Engineer: The target is bacterial sigma-K factor: MKINEENYIRELKQHNESALAYIIERYGGLVKSVVRKHLYALPQYQEECMNDIFFQVWNNIQYFDCMKNSFKNWIAGVSRYRAIDCLRKHRRELEVENIEDVAAAKEEEAYQRLIDQEISKELEQMLSCLNPRDQELFRRLYIEEQDISQVSREMGMQESAVYNHVSRGKRKIRNLYPREQKER

The starting design is a 66-residue minibinder: MTFKEFKEKALKILKETGFGFFGKPFYDLLIITLKMAERAGYSKEEKKEIVKEFTIEALLIIFEED

Here is the predicted structure of the unmutated complex.
């Protein structure tokens, strides 16, 4: 199948390797520019960083939503975060010895615990506007990643009922958390 | 950079990536952001606010209408 501007995202979501090759050719310059900007002092890690970025694109393309972001902006964002992390990781190796590595590992575990605690808190608060049945629907579908057929079977609901409850629940949540609509 | 400016820039990058699911990519982005906030000298409460707002944004992305 010939990969082109109209199909490369769809083909990448199906893990077609030709689509990744197209993206590397098309966006390689952008990714390289971002990597060089952040890793100019660490040229020996630039190629590894670029490979990591394209690996992240391959593994995370299912999270790209063209209705919310252009692919150009999306891959640039992925590139920035991976390059910054690469710089920070390898700057530690250049600046300081093993004592900071132990402290960094403990710090990361503490951040993971903080994140889990806050997610649980915010999820509970956000879902509290829904009845307990609908709260469970949302947890199964969006946190546990169960598919609709599994949820329908295990909760004793028709799939159409699951869709209807989710749609109504989304509206309730959206009304309580209005988004800012600024574009710059 | 003020904390407000840092937070707004971090949230913009989360929105650009579209990570609306609480998987490894979301955790990686948030951990990186928290490490940057630590180097910038922001308080524990400011770091908690970053996590809260990232979580809310990810949930809103998940709950976006068709």
């Amino acid at each position: 199948m010939k990969i082109n501007e109209e199909n490369y995202i769809r083909e990448l979501k199906q893990h077609n390797e030709s689509a990744l090759a197209y993206i590397i050719e098309r966006y390689g310059g952008l990714v390289k520019s971002v990597v060089r900007k952040h890793l100019y002092a660490l040229p020996q890690y630039q190629e590894e960083c670029m490979n990591d970025i394209f690996f992240q694109v391959w593994n995370n393309i299912q999270y790209f939503d063209c209705m919310k972001n252009s692919f150009k902006n999306w891959i640039a964002g992925v590139s920035r975060y991976r390059a910054i992390d690469c710089l920070r990781k390898h700057r530690r190796e250049l600046e300081v010895e093993n004592i900071e590595d132990v402290a960094a590992a403990k710090e990361e575990e503490a951040y993971q615990r903080l994140i889990d605690q806050e997610i649980s808190k915010e999820l509970e608060q956000m879902l509290s506007c829904l009845n307990p049945r609908d709260q469970e629907l949302f947890r199964r579908l969006y946190i546990e990643e169960q598919d609709i057929s599994q949820v329908s079977r295990e909760m004793g609901m028709q799939e159409s009922a699951v869709y209807n409850h989710v749609s109504r629940g989304k509206r309730k949540i959206r009304n309580l958390y209005p988004r800012e609509q600024k574009e710059r | 950079m003020t904390f407000k400016e840092f937070k707004e820039k971090a949230l913009k990058i989360l929105k650009e990536t579209g990570f609306g699911f609480f998987g490894k990519p979301f955790y990686d982005l948030l951990i990186i952001t928290l490490k940057m906030a630590e180097r910038a000298g922001y308080s524990k409460e400011e770091k908690k606010e970053i996590v809260k707002e990232f979580t809310i944004e990810a949930l809103l992305i998940i709950f976006e209408e068709d």

Where does it sit?

Analyst: Its second and third helices lie along the target's Tyr111, Leu114, Ile115 and Ile119, hydrophobic residues flanked by acidic ones, and reach a patch around Met126 and Phe138. All structures and binding effects here are computed, and only experiments could confirm them. Mutated residues are always the binder's, and the partners they touch are the target's.

Engineer: What about Thr17 to Ala, Phe19 to Val and Lys35 to Leu?

Analyst: Thr17 and Phe19 touch Trp74, while Lys35, in the second helix, meets Arg88 and Tyr111 and pairs with Glu108. Predicted affinity holds steady, so the start remains the running best. The binder shifts, Ala17 meets Ile84, Val19 loses contact and Leu35 keeps Tyr111. Relieving repulsion from Arg88 may offset the lost salt bridge.

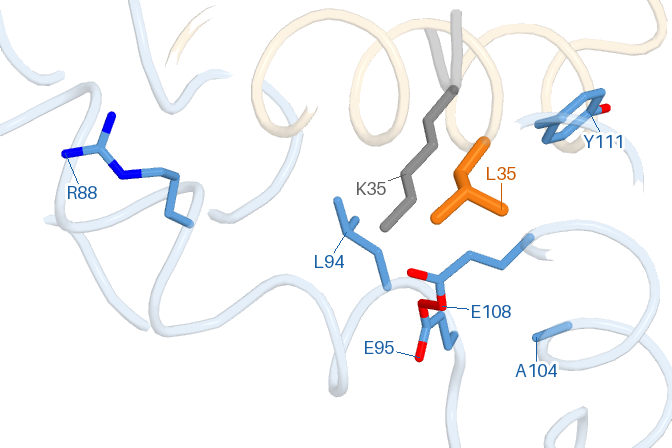
Lys35 to Leu near target Arg88, Glu108 and Tyr111, with the old side chain gray, the new one orange and target residues blue. These views use one predicted model apiece and draw its polar contacts as dashes; the text follows the consensus of the predictions, so the two can differ.

Engineer: And Leu29 to Phe, Thr55 to Ile and Ile61 to Met?

Analyst: Leu29 rests on Tyr81, third-helix Thr55 lies against Ile119 and Glu122, and Ile61 grazes Lys68. The set is predicted to be tolerated, but is not kept. Phe29 moves to Ile84, Ile55 adds Glu118 and Met61 sits free, so gains and losses may cancel.

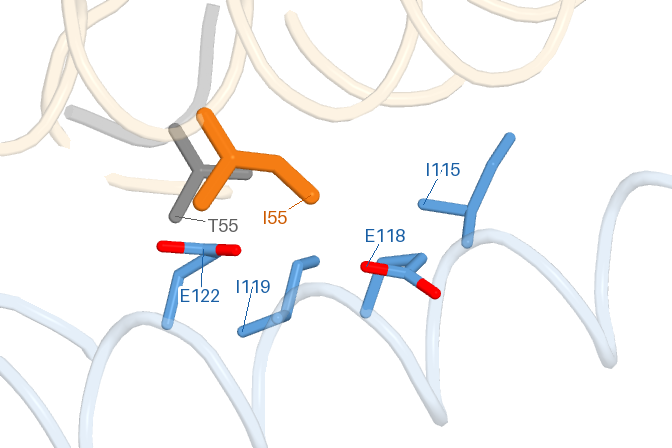
Thr55 to Ile beside target Glu118, Ile119 and Glu122.

Engineer: How about Ile13 to Met, Glu16 to Leu, Thr55 to Phe and Phe63 to Asp?

Analyst: In the first helix, Ile13 brushes Arg80 and Glu16 pairs with it. Beyond Thr55, Phe63 nestles among Met126, Phe138, Tyr142 and Ile173. Predicted affinity falls, and no reliable placement emerges. A charge in that hydrophobic patch is a plausible cause, though it is not isolated.

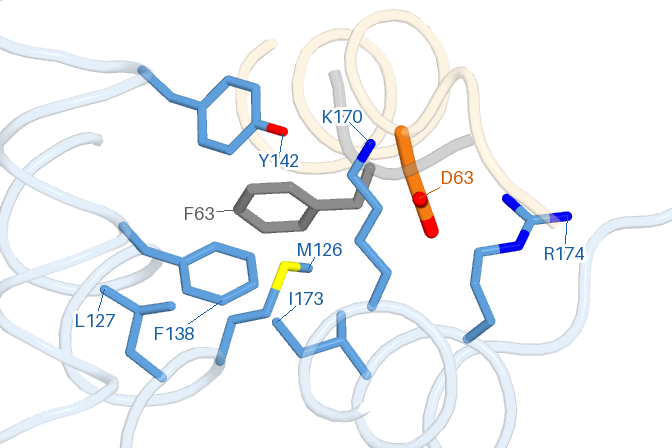
Phe63 to Asp, overlaid on the earlier pose, among target Met126, Phe138, Tyr142 and Ile173.

Engineer: What does Lys47 to Ile do alone?

Analyst: Lys47, in the third helix, only skims Tyr111. The modelled interaction is about the same, and lysine stays. Ile47 just reaches Leu114, suggesting a peripheral position.

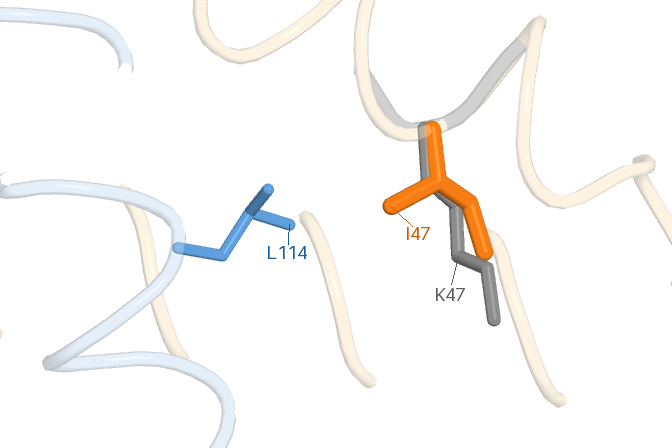
Lys47 to Ile near target Leu114, with the old binder overlaid on the new pose.

Engineer: Ile31 to Asn, Glu38 to Asp and Lys47 to Gln?

Analyst: Second-helix Ile31 presses against Glu108, Gln112 and Ile115, Glu38 lies near the like-charged Glu107, and Lys47 is at the edge. These mutations are expected to hurt. The binder's position becomes uncertain, perhaps because polar asparagine covers target Ile115 poorly.

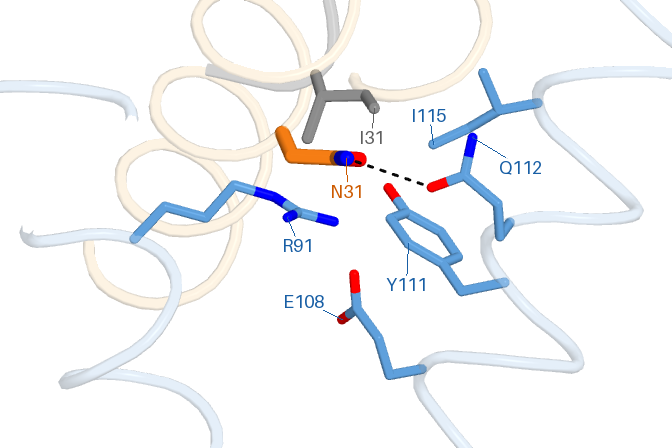
Ile31 to Asn beside target Glu108, Gln112 and Ile115.

Engineer: What happens with Glu16 to Thr, Lys35 to Trp and Thr55 to Lys?

Analyst: Glu16 and Lys35 form salt bridges with Arg80 and Glu108, and Thr55 touches Ile119. The modelled interaction gets much weaker. With no dependable structure, I can only suspect the removal of both bridges and the charge placed by target Ile119.

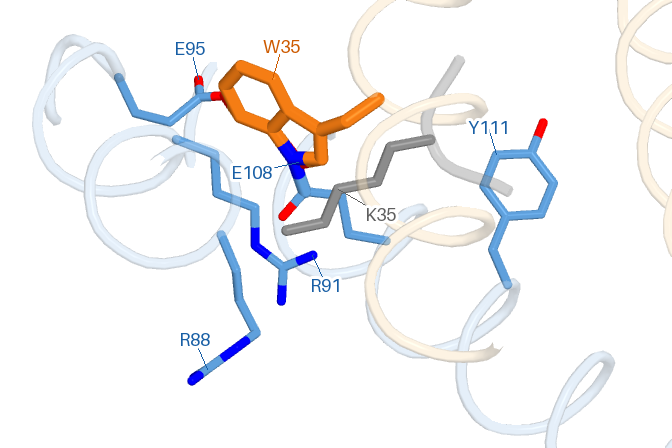
Lys35 to Trp near target Arg88, Glu108 and Tyr111.

Engineer: And Arg39 to Pro, Lys48 to Thr and Glu65 to Lys?

Analyst: Arg39 sits near the like-charged Arg91, Lys48 leans on Leu114, and Glu65, in the tail, has no lasting partner. Predicted affinity hardly moves, so the start is still the running best. Pro39 makes no contact, Thr48 grazes Glu118, and Lys65 gains a backbone hydrogen bond to Lys170, possibly balancing lost packing.

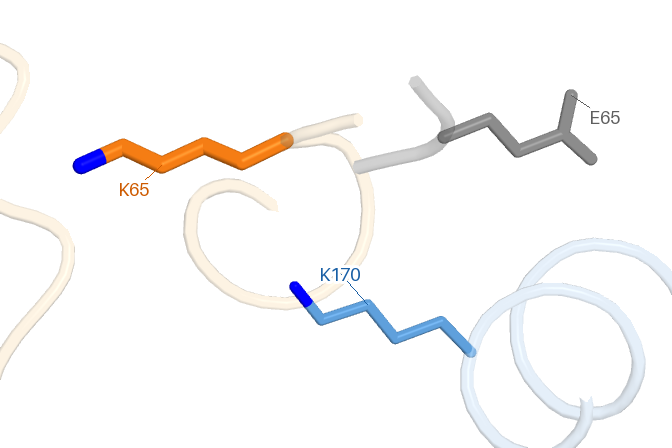
Glu65 to Lys near target Lys170, with the old binder overlaid on the new pose.

Engineer: What about Pro25 to Gly?

Analyst: Pro25, early in the second helix, touches Asn60 and Tyr63. Glycine is predicted to be tolerated, without being adopted. The binder shifts and those contacts vanish, so they probably contribute little.

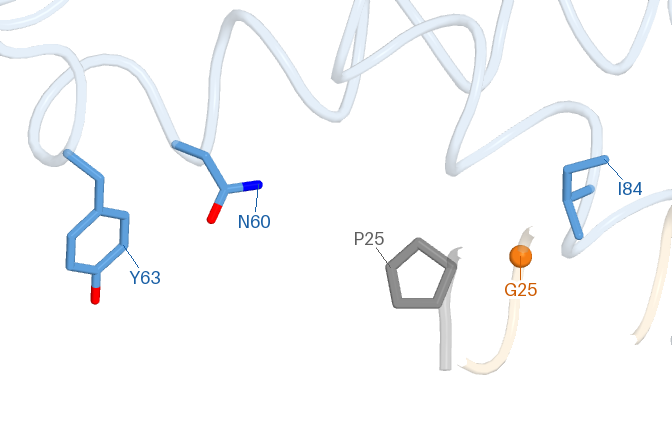
Pro25 to Gly with target Asn60, Tyr63 and Ile84.

Engineer: Tyr27 to Ile, Thr55 to Tyr and Glu64 to Trp?

Analyst: Second-helix Tyr27 covers Ile115 and Ile119 and hydrogen-bonds to Asp116. Thr55 also meets Ile119, and Glu64 pairs with Arg179. The combination is predicted to be damaging and gives no trustworthy arrangement. Lost polar links or crowding at binder position 55 could be responsible.

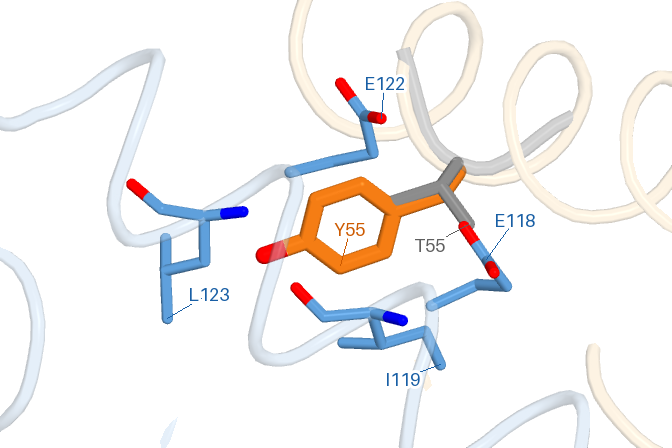
Thr55 to Tyr, overlaid on the earlier pose, beside target Glu118, Ile119 and Glu122.

Engineer: How do Gly20 to Asp, Gly23 to Asp and Met36 to Glu fare?

Analyst: The loop glycines have no steady partners, and Met36 rests on Ile84. Predicted affinity rises, making this the running best. The binder shifts, yet none of the new residues holds the target, so the contacts do not explain the gain.

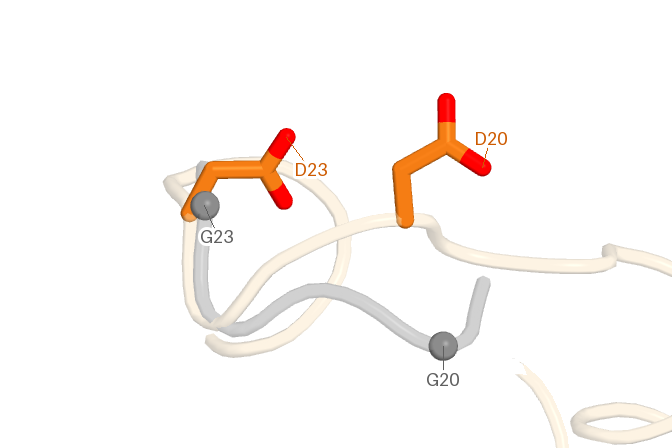
Gly20 to Asp and Gly23 to Asp, with no target residue close enough to draw.

Engineer: And Thr55 to Val on that design?

Analyst: Thr55 still lies against Ile119 and Glu122. The modelled interaction gets stronger, and valine is carried forward. It keeps both partners and adds Glu118, while binder Phe63 gains Leu123 as the pose adjusts. Swapping a hydroxyl for a methyl probably suits target Ile119 without adding bulk. The larger isoleucine brought no predicted gain earlier, though it came with other mutations.

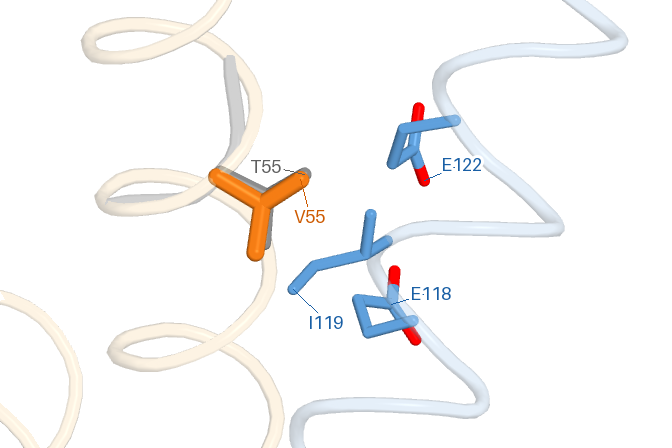
Thr55 to Val beside target Glu118, Ile119 and Glu122, with the old binder overlaid on the new pose.

Engineer: What of Phe26 to Tyr, Lys35 to Gln and Lys52 to Tyr?

Analyst: Phe26 brushes Ile115, Lys35 now only skims Glu108 and Tyr111, and Lys52 lies along Glu118 and Glu122. Predicted affinity falls. Tyr26 grazes Ile119, Gln35 hydrogen-bonds to Arg88 and Tyr52 keeps Glu122, but binder Tyr27 loses Asp116. Removing positive charges beside this acidic stretch may outweigh the new bond.

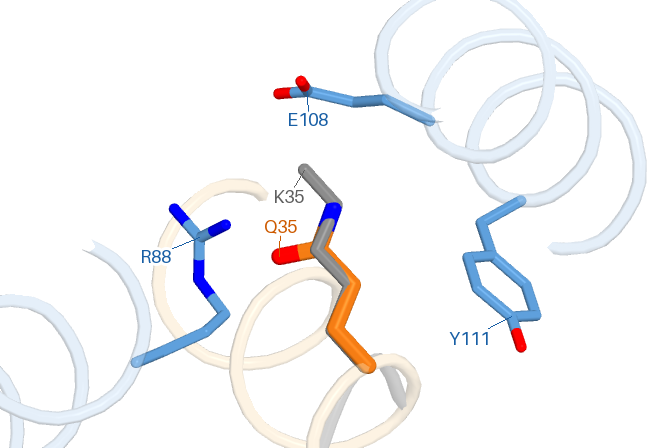
Lys35 to Gln near target Arg88, Glu108 and Tyr111, with the old binder overlaid on the new pose.

Engineer: Phe26 to Val, Tyr27 to Leu and Phe63 to Tyr?

Analyst: Phe26 is marginal, Tyr27 bonds to Asp116, and Phe63 fills the patch around Phe138. These are expected to hurt badly, and the model settles on no clear placement. Leucine cannot make that hydrogen bond, and tyrosine may bury an unpaired hydroxyl.

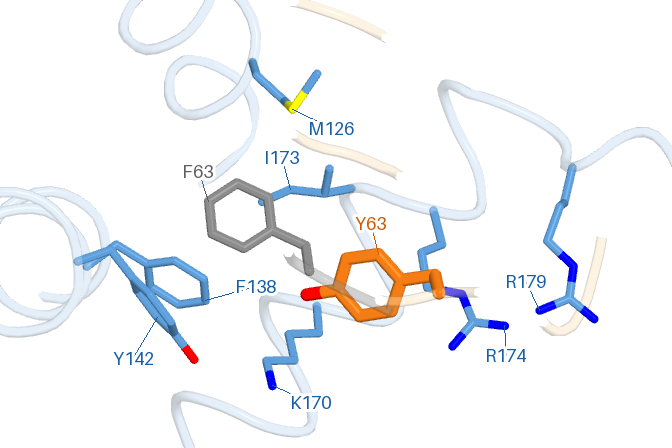
Phe63 to Tyr, overlaid on the earlier pose, among target Met126, Phe138, Tyr142 and Ile173.

Engineer: What about Asp28 to Asn, Glu36 to Lys and Lys48 to Ala, together with Phe63 to Tyr?

Analyst: Asp28 lightly touches Ile84 and Arg88, Glu36 and Lys48 are unengaged, and Phe63 occupies its patch. Predicted affinity falls sharply, again without a reliable structure. Both trials share Tyr63, which casts suspicion on its hydroxyl without proving it responsible.

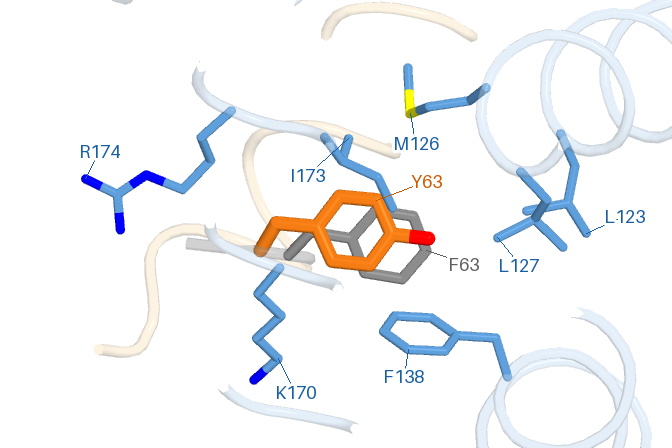
Phe63 to Tyr, overlaid on the earlier pose, near target Leu123, Met126, Phe138 and Ile173.

Engineer: And Phe21 to Ser, Pro25 to Gly, Leu29 to Phe and Lys48 to Arg?

Analyst: Loop residue Phe21 touches Glu145 and Pro25 now meets Tyr81, while the other two lack partners. The set is predicted to be advantageous and becomes the running best. Of the new residues, only Arg48 engages steadily, lying on Leu114 and pairing with Glu118. Its longer reach may help, but the credit cannot be separated.

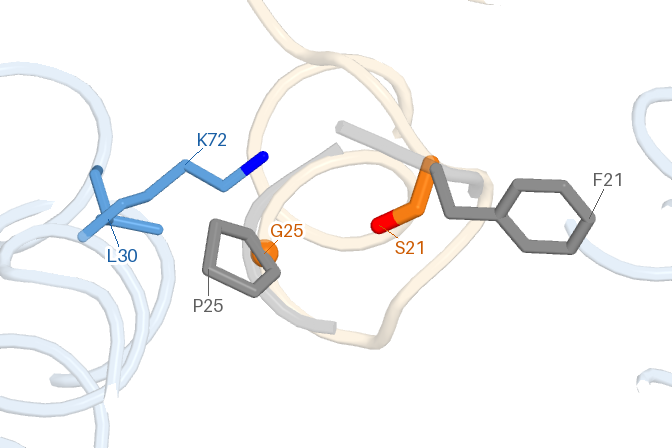
Phe21 to Ser and Pro25 to Gly with target Leu30 and Lys72, the old binder overlaid on the new pose.

Engineer: How about Phe19 to Val, Tyr27 to Lys and Glu38 to Lys?

Analyst: Phe19 is now free, Tyr27 contacts Ile115, Asp116 and Ile119, and Glu38 grazes Tyr111. The modelled interaction gets stronger, and all three are kept. Val19 stays free, while Lys27 and Lys38 form salt bridges with Asp116 and Glu107. Charge matching is a likely contributor, though the pose also shifts: binder Phe22 gains a backbone hydrogen bond with Tyr142, and binder Arg48 loses its bridge.

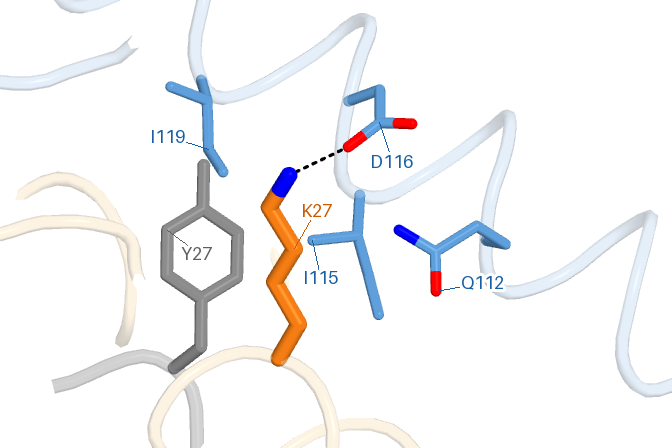
Tyr27 to Lys beside target Ile115, Asp116 and Ile119.

Engineer: What does Gly25 to Asn do?

Analyst: Gly25 makes faint contact with His38 and Ile84. Predicted affinity is essentially unchanged, so glycine stays. Asn25 settles against Tyr81, but contacts from this position again seem to matter little.

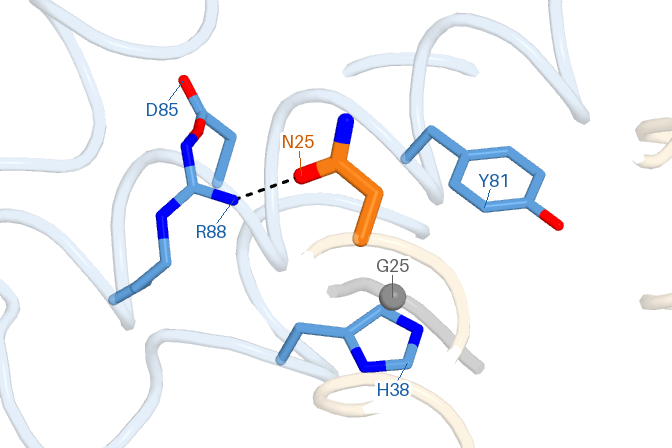
Gly25 to Asn near target His38, Tyr81, Asp85 and Arg88.

Engineer: Which design is best overall?

Analyst: The one that carries Phe19 to Val, Gly20 to Asp, Phe21 to Ser, Gly23 to Asp, Pro25 to Gly, Tyr27 to Lys, Leu29 to Phe, Met36 to Glu, Glu38 to Lys, Lys48 to Arg and Thr55 to Val. Its modelled interaction is far stronger than the start's, and its interface is confidently predicted.

Its sequence is: MTFKEFKEKALKILKETGVDSFDKGFKDFLIITLKEAKRAGYSKEEKREIVKEFVIEALLIIFEED

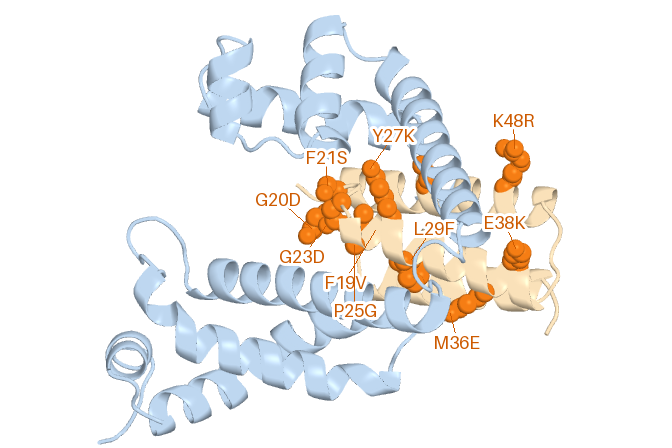
The whole final complex, with the target pale blue, the binder pale orange and side chains that differ from the start as orange spheres.

Engineer: So what does this target want from a binder?

Analyst: The predictions favor a hydrophobic face, with binder Leu30, Ile31, Leu34 and Val51 covering target Tyr111, Leu114 and Ile115. It continues through a small nonpolar residue, binder Val55, against Ile119, to binder Leu59 and Phe63 in the patch around Met126. Of the mutations kept, only Thr55 to Val shows a predicted benefit on its own.

Along that face, they favor binder lysines at 27, 35 and 38, opposite target Asp116, Glu108 and Glu107. Toward the tail the charges reverse, with binder Glu57 and Asp66 meeting target Arg179 and Arg174.

They argue against aspartate or tyrosine at binder position 63, asparagine at 31, aromatics or lysine at 55, and purely aliphatic residues at 27, although each warning comes from combined mutations.